The starting design is a 64-residue minibinder that sits with two helices against a largely helical patch of its target, a tail completion protein.

Target sequence: MPRLNIQGDVRRRLQEHFKSFTVAVSVPEKRKFPLVVVRRTGGAQEEGLDRATLTVLVWDTTEQKAYDAAAAVSDAIALLPFYAGYAKVKETSFYSDFDTSTKSPRYHISFNVWTYLPKEN

Starting design: SKEVARLRRKIAEEEQKIVKMRQLIKAREADPNGSKATLELMRPIYKQLLATLADYKRRLAAAQ

A model of the two together, with the target as the first chain:
Amino acid sequence: MPRLNIQGDVRRRLQEHFKSFTVAVSVPEKRKFPLVVVRRTGGAQEEGLDRATLTVLVWDTTEQKAYDAAAAVSDAIALLPFYAGYAKVKETSFYSDFDTSTKSPRYHISFNVWTYLPKEN
Amino acid sequence: SKEVARLRRKIAEEEQKIVKMRQLIKAREADPNGSKATLELMRPIYKQLLATLADYKRRLAAAQ
């Protein structure tokens, strides 16, 4: 069984929960807010585990709304270890990251996410 | 057997997750300012944990 595509799996789970959000793996041409982009930006395999760096960007129309959306997304990602395949999640940063190119409030959240690699039997 | 041992480990792990999630839900329900959105996420997860445990227990019974 191949390693879990953490970027795609987290996108899908967040979209299922946040039905009114747009959750994607790259910035879409049309930006409907709240907008969440989920990307694997690093990590490496460690014995039996895939340790991924996961970057999550959250936009909304006001700073307060972007903060609230980002906090809700952070809470949801913190629950990933309750799903099969996820061993651990640790948030490593959470900060305001205003998008000057579109003049939009945005939050940047980073995580380390550990998932189990399939074992050879 | 290896399958029986594996299933027993999975059952123990799932039971630990269930205890932890129950505690988290109880804490959020008791907080008058607690997030309703987070509870709405936790409850389906809790139901899935119970279903997974039941499935593992059925498989264990069949393997013995």

From the binder's first helix, Lys17, Lys20, Met21 and Leu24 gather around the target's Phe82. In the second helix, Leu41 rests against target His17, Ala76 and Leu79, Met42 against Leu79, Ile45 against Leu79, Phe82 and Tyr83, and Leu49 against Phe82. All structures and outcomes here are computed predictions, untested at the bench.

What does Glu14→Thr, in the first helix, do to this design? The prediction hardly moves, and the starting design remains the current lead. Neither side chain keeps a lasting contact with the target, which probably explains why size and charge matter little here.

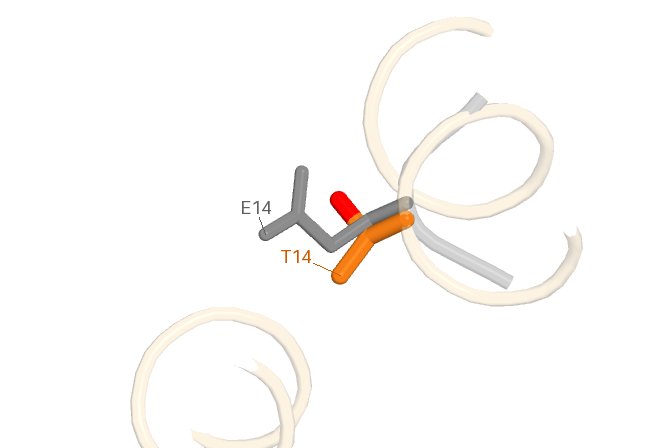
Glu14→Thr, with the old side chain gray and the new one orange; target residues, blue in other close-ups, are too distant to be drawn. Only one of the repeated predictions is pictured each time, with dashes for its possible hydrogen bonds; the text follows the consensus of the predictions, so the two can differ.

How does Lys17→Val, one turn along, fare? It brings a large predicted loss and is dropped. Lysine lies against target Phe82, whereas the valine design has no reliably modelled placement, so its contacts cannot be read. A short, branched side chain may lack the reach this position needs, and valine also suits helices poorly.

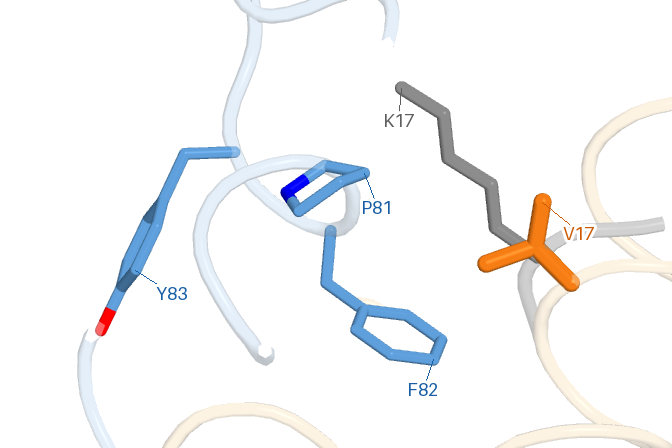
Lys17→Val, with target Pro81, Phe82 and Tyr83.

What about Leu41→Val, in the second helix? This design comes out about level, and leucine stays. Valine meets target His17, Ala76 and Leu79 just as leucine does, suggesting that a somewhat smaller hydrophobic group can still cover the patch.

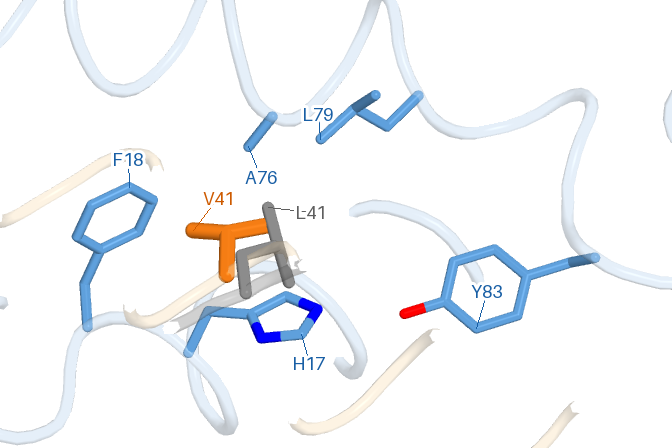
Leu41→Val, with target His17, Phe18, Ala76, Leu79 and Tyr83.

Does Glu13→Met, in the first helix, make a difference? It gives a predicted gain and becomes the current lead. Glutamate has no stable partner, while methionine grazes target Tyr116, and elsewhere binder Arg28 acquires a salt bridge to target Asp75. A flexible nonpolar chain plausibly suits an aromatic neighbour, though so light a touch may not be the whole explanation.

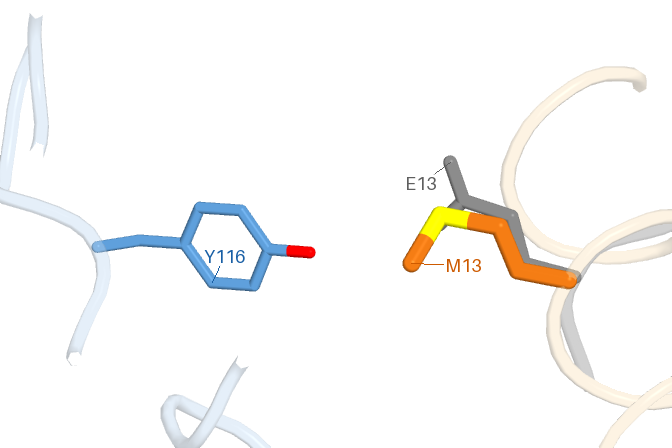
Glu13→Met, with target Tyr116.

With Met13 in place, what follows from Lys17→Arg? A predicted loss follows, so lysine is kept. Its firm contact with target Phe82 gives way to glancing ones with Pro81, Phe82, Tyr83 and Tyr86. Both side chains are positive, so the difference seems to lie in fit.

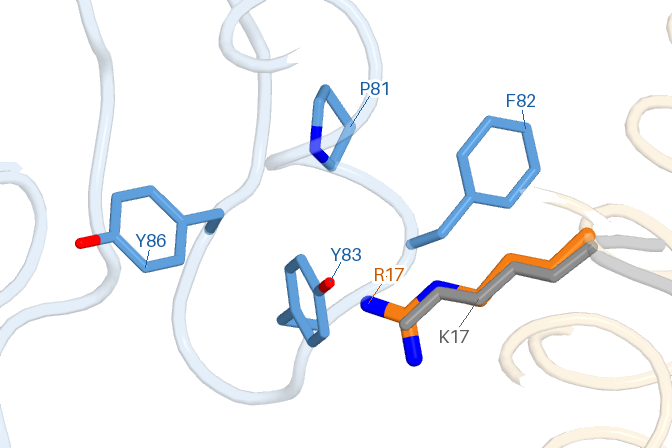
Lys17→Arg, with target Pro81, Phe82, Tyr83 and Tyr86.

How does the design respond to Arg28→Gly, late in the first helix? There is no clear predicted change, and the current lead keeps arginine. Glycine gives up the salt bridge to target Asp75 and offers no contact in return. The bridge appears dispensable, perhaps because water competes well for charged groups.

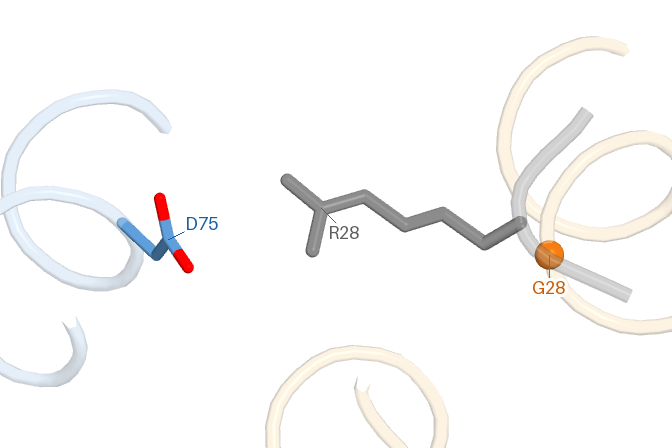
Arg28→Gly, with target Asp75.

And Thr38→Ala, in the second helix? The result is a predicted loss, and threonine stays. In the current lead, Thr38 sits against target Asp75 and hydrogen-bonds to it, while alanine does neither. A hydroxyl is a natural partner for a carboxylate, and this short link seems to matter more than the salt bridge to the same residue.

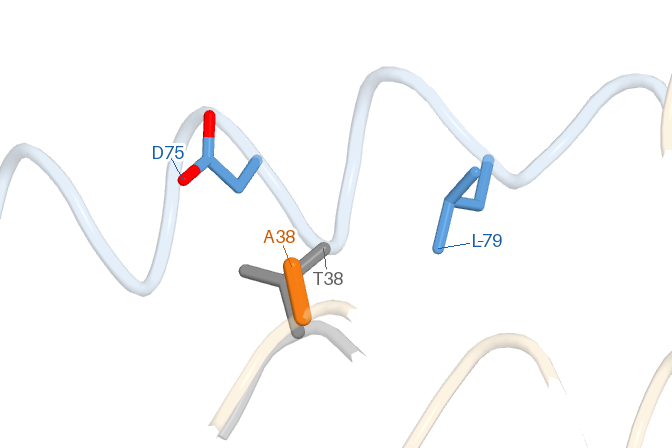
Thr38→Ala, with target Asp75 and Leu79.

What comes of Lys17→Ala? The predicted loss is large, and the mutation is set aside. Alanine still contacts target Phe82, as lysine does, so the contacts alone do not explain it. Taken with valine, it suggests that short side chains serve this position poorly.

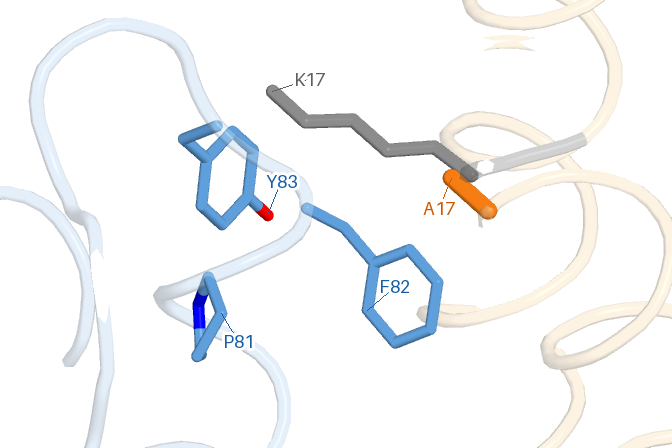
Lys17→Ala, with target Pro81, Phe82 and Tyr83.

Where does Leu41→Gln leave the design? It shows a predicted loss against the current lead, which stands. Glutamine reaches the same target residues, His17, Ala76 and Leu79. The likely cost is chemical: a polar amide now faces a mostly nonpolar patch with no hydrogen bond to the target in compensation.

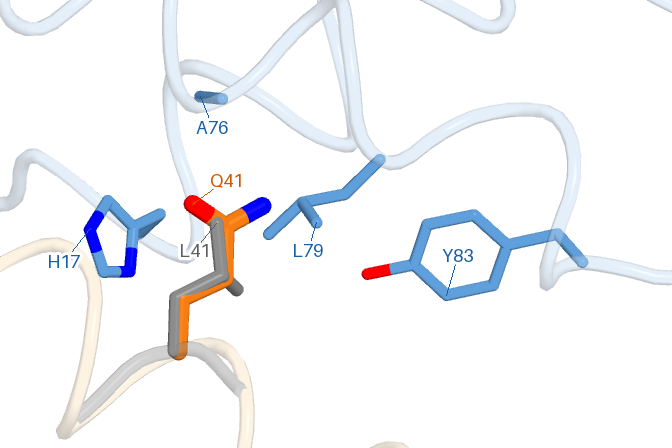
Leu41→Gln, with target His17, Ala76, Leu79 and Tyr83.

What happens when Lys20→Thr and Leu24→Ala are made together in the first helix? The pair produces a predicted loss, and neither is kept. Threonine preserves lysine's contact with target Phe82, but alanine falls short of the ring that leucine touches. Thinner nonpolar cover for Phe82 is a plausible cause, although the two mutations cannot be judged separately.

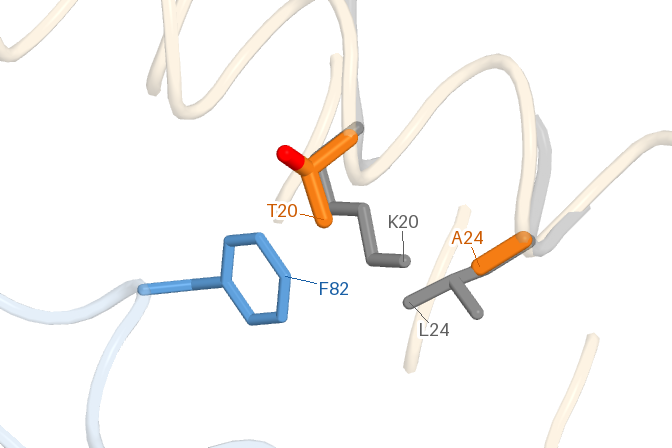
Lys20→Thr and Leu24→Ala, with target Phe82.

How does Leu41→Ala compare with the current lead? It suffers a large predicted loss and is discarded. Alanine only skims target His17 and Leu79 and no longer reaches Ala76, and binder Thr38 loses its hydrogen bond to target Asp75. Since valine is tolerated, the position apparently needs a minimum of nonpolar bulk, which may also steady its neighbours.

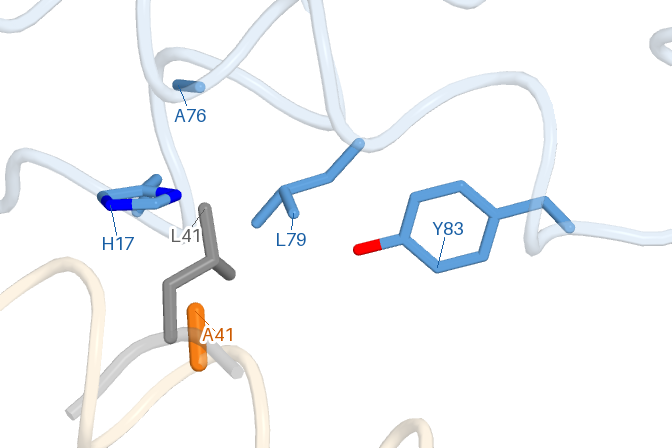
Leu41→Ala, with target His17, Ala76, Leu79 and Tyr83.

What is the effect of Ala37→Asn, early in the second helix? The prediction is essentially unchanged, and alanine remains. Both side chains merely brush target His17. Asparagine is capable of hydrogen bonding but forms no such bond to the target here, so its polarity seems to go unused.

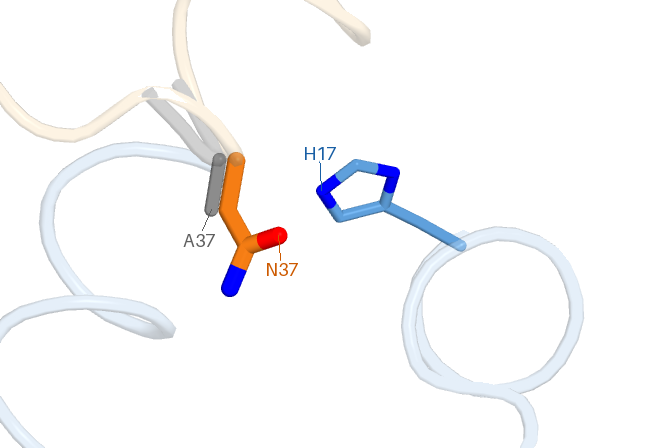
Ala37→Asn, with target His17.

How does Ala37→Ser do at the same spot? A predicted gain makes this design the current lead. Alanine's faint contact with target His17 is replaced by hydrogen bonding to that residue, through both the serine side chain and its backbone. The small hydroxyl probably fits a geometry that asparagine's longer amide misses.

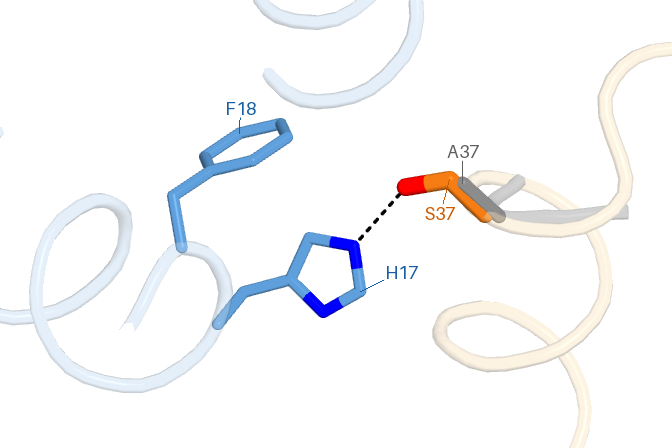
Ala37→Ser, with target His17 and Phe18.

With Met13 and Ser37 carried forward, what do Lys17→Gln and Pro44→Lys bring? Together they yield a predicted gain, and both join the current lead. Glutamine keeps lysine's contact with target Phe82 and adds a hydrogen bond to the backbone of target Pro81. Binder position 44 has no lasting target contact before or after, but replacing a proline may make the second helix more regular. Either mutation, or both, could be responsible.

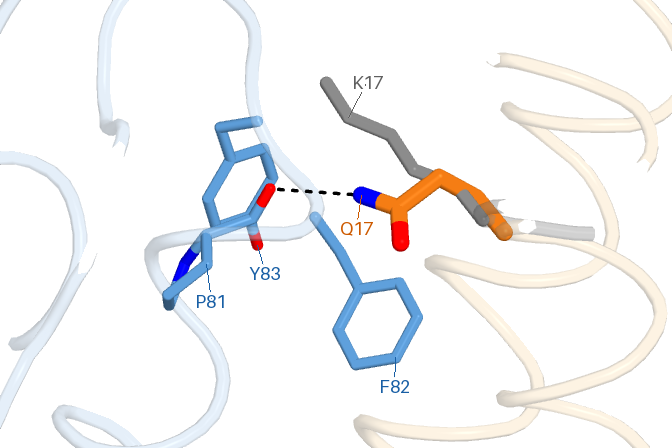
Lys17→Gln, with target Pro81, Phe82 and Tyr83.

How do Lys20→Gly and Met42→Arg, one in each helix, fare together? They cause a large predicted loss and are dropped. Close contacts with the target fade to light ones, at Phe82 for glycine and at Leu79 for arginine, and binder Ser37 loses its backbone hydrogen bond to target His17. Glycine may loosen its helix, while arginine puts a charge beside a nonpolar side chain; this design alone cannot divide the blame.

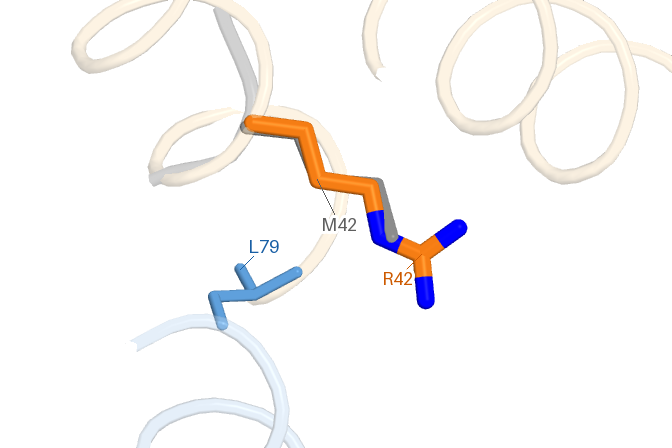
Met42→Arg, with target Leu79.

What about Gln17→Arg combined with Leu49→Asn? The predicted outcome is roughly a tie, so the current lead stands. Arginine retains the contact with target Phe82 and hydrogen-bonds to the backbone of Tyr83 as well as Pro81. In the second helix, asparagine trades leucine's now marginal contact with Phe82 for a hydrogen bond to its backbone, and binder Met13 settles against target Tyr116. The added contacts bring no evident benefit, perhaps because stripping water from polar groups offsets them.

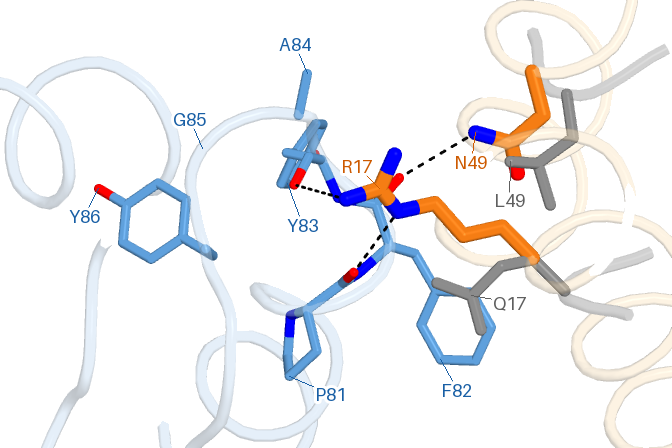
Gln17→Arg and Leu49→Asn, with target Pro81, Phe82, Tyr83, Ala84, Gly85 and Tyr86.

What does Met42→Arg do on its own? It gives a large predicted loss, and methionine stays. Methionine nestles against target Leu79, which arginine scarcely reaches, suggesting that this surface wants an uncharged, hydrophobic partner. This mutation could account for the earlier paired loss, though that does not show Lys20→Gly to be harmless.

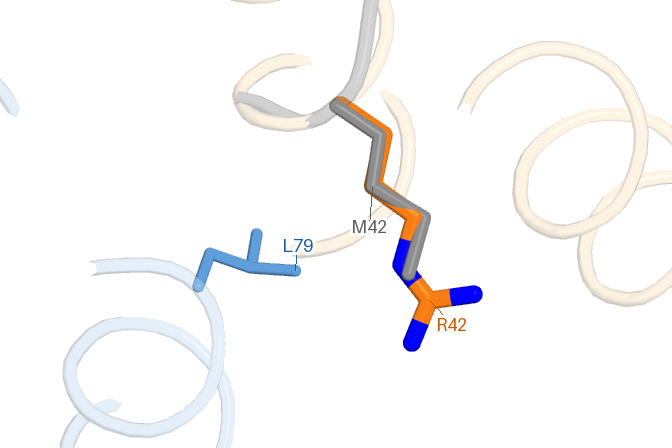
Met42→Arg, with target Leu79.

Does Gln48→Glu, in the second helix, change anything? A large predicted loss results, and glutamine is retained. Both side chains only graze target Tyr83, so the contacts offer no explanation. Because the two are nearly the same shape, the new negative charge is the likeliest cause.

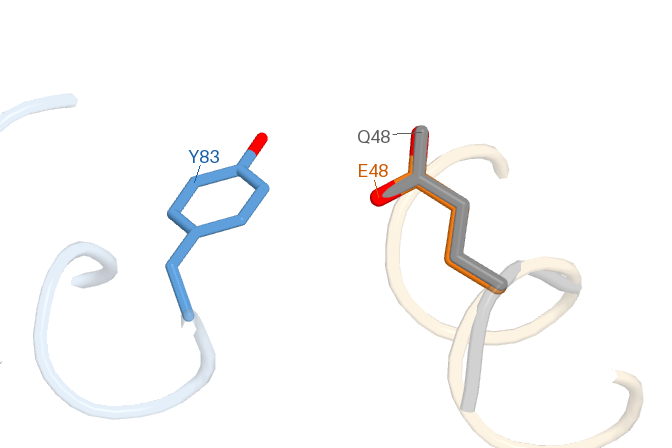
Gln48→Glu, with target Tyr83.

The best design overall carries Glu13→Met, Lys17→Gln, Ala37→Ser and Pro44→Lys. It shows a large predicted gain over the start, and its interface is modelled with confidence.

Final design: SKEVARLRRKIAMEEQQIVKMRQLIKAREADPNGSKSTLELMRKIYKQLLATLADYKRRLAAAQ

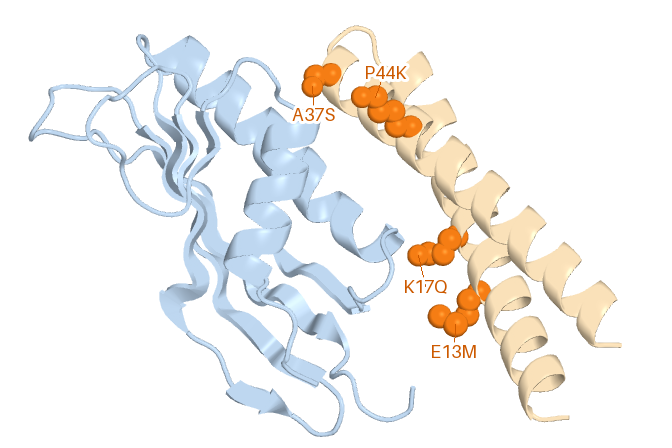
The whole final complex, with the target pale blue, the binder pale orange and the side chains that differ from the start as orange spheres.

Against this target, the predictions favor a binder that covers Phe82 and Leu79 with nonpolar surface. Binder Gln17, Lys20, Met21, Leu24 and Ile45 surround the phenylalanine, while Leu41, Met42 and Ile45 cover the leucine. Position 41 does best with a hydrophobic side chain such as leucine or valine, position 42 with methionine, and position 17 with a long, slender one such as glutamine or lysine.

Beside that core, the predictions favor small hydroxyl groups, with binder Ser37 bonding to target His17 and Thr38 to target Asp75. They also prefer methionine to glutamate at binder position 13, whereas the Arg28 salt bridge looks optional. The binder choices to avoid are short side chains at 17, alanine at 38, a tiny or polar residue at 41, arginine at 42 and glutamate at 48.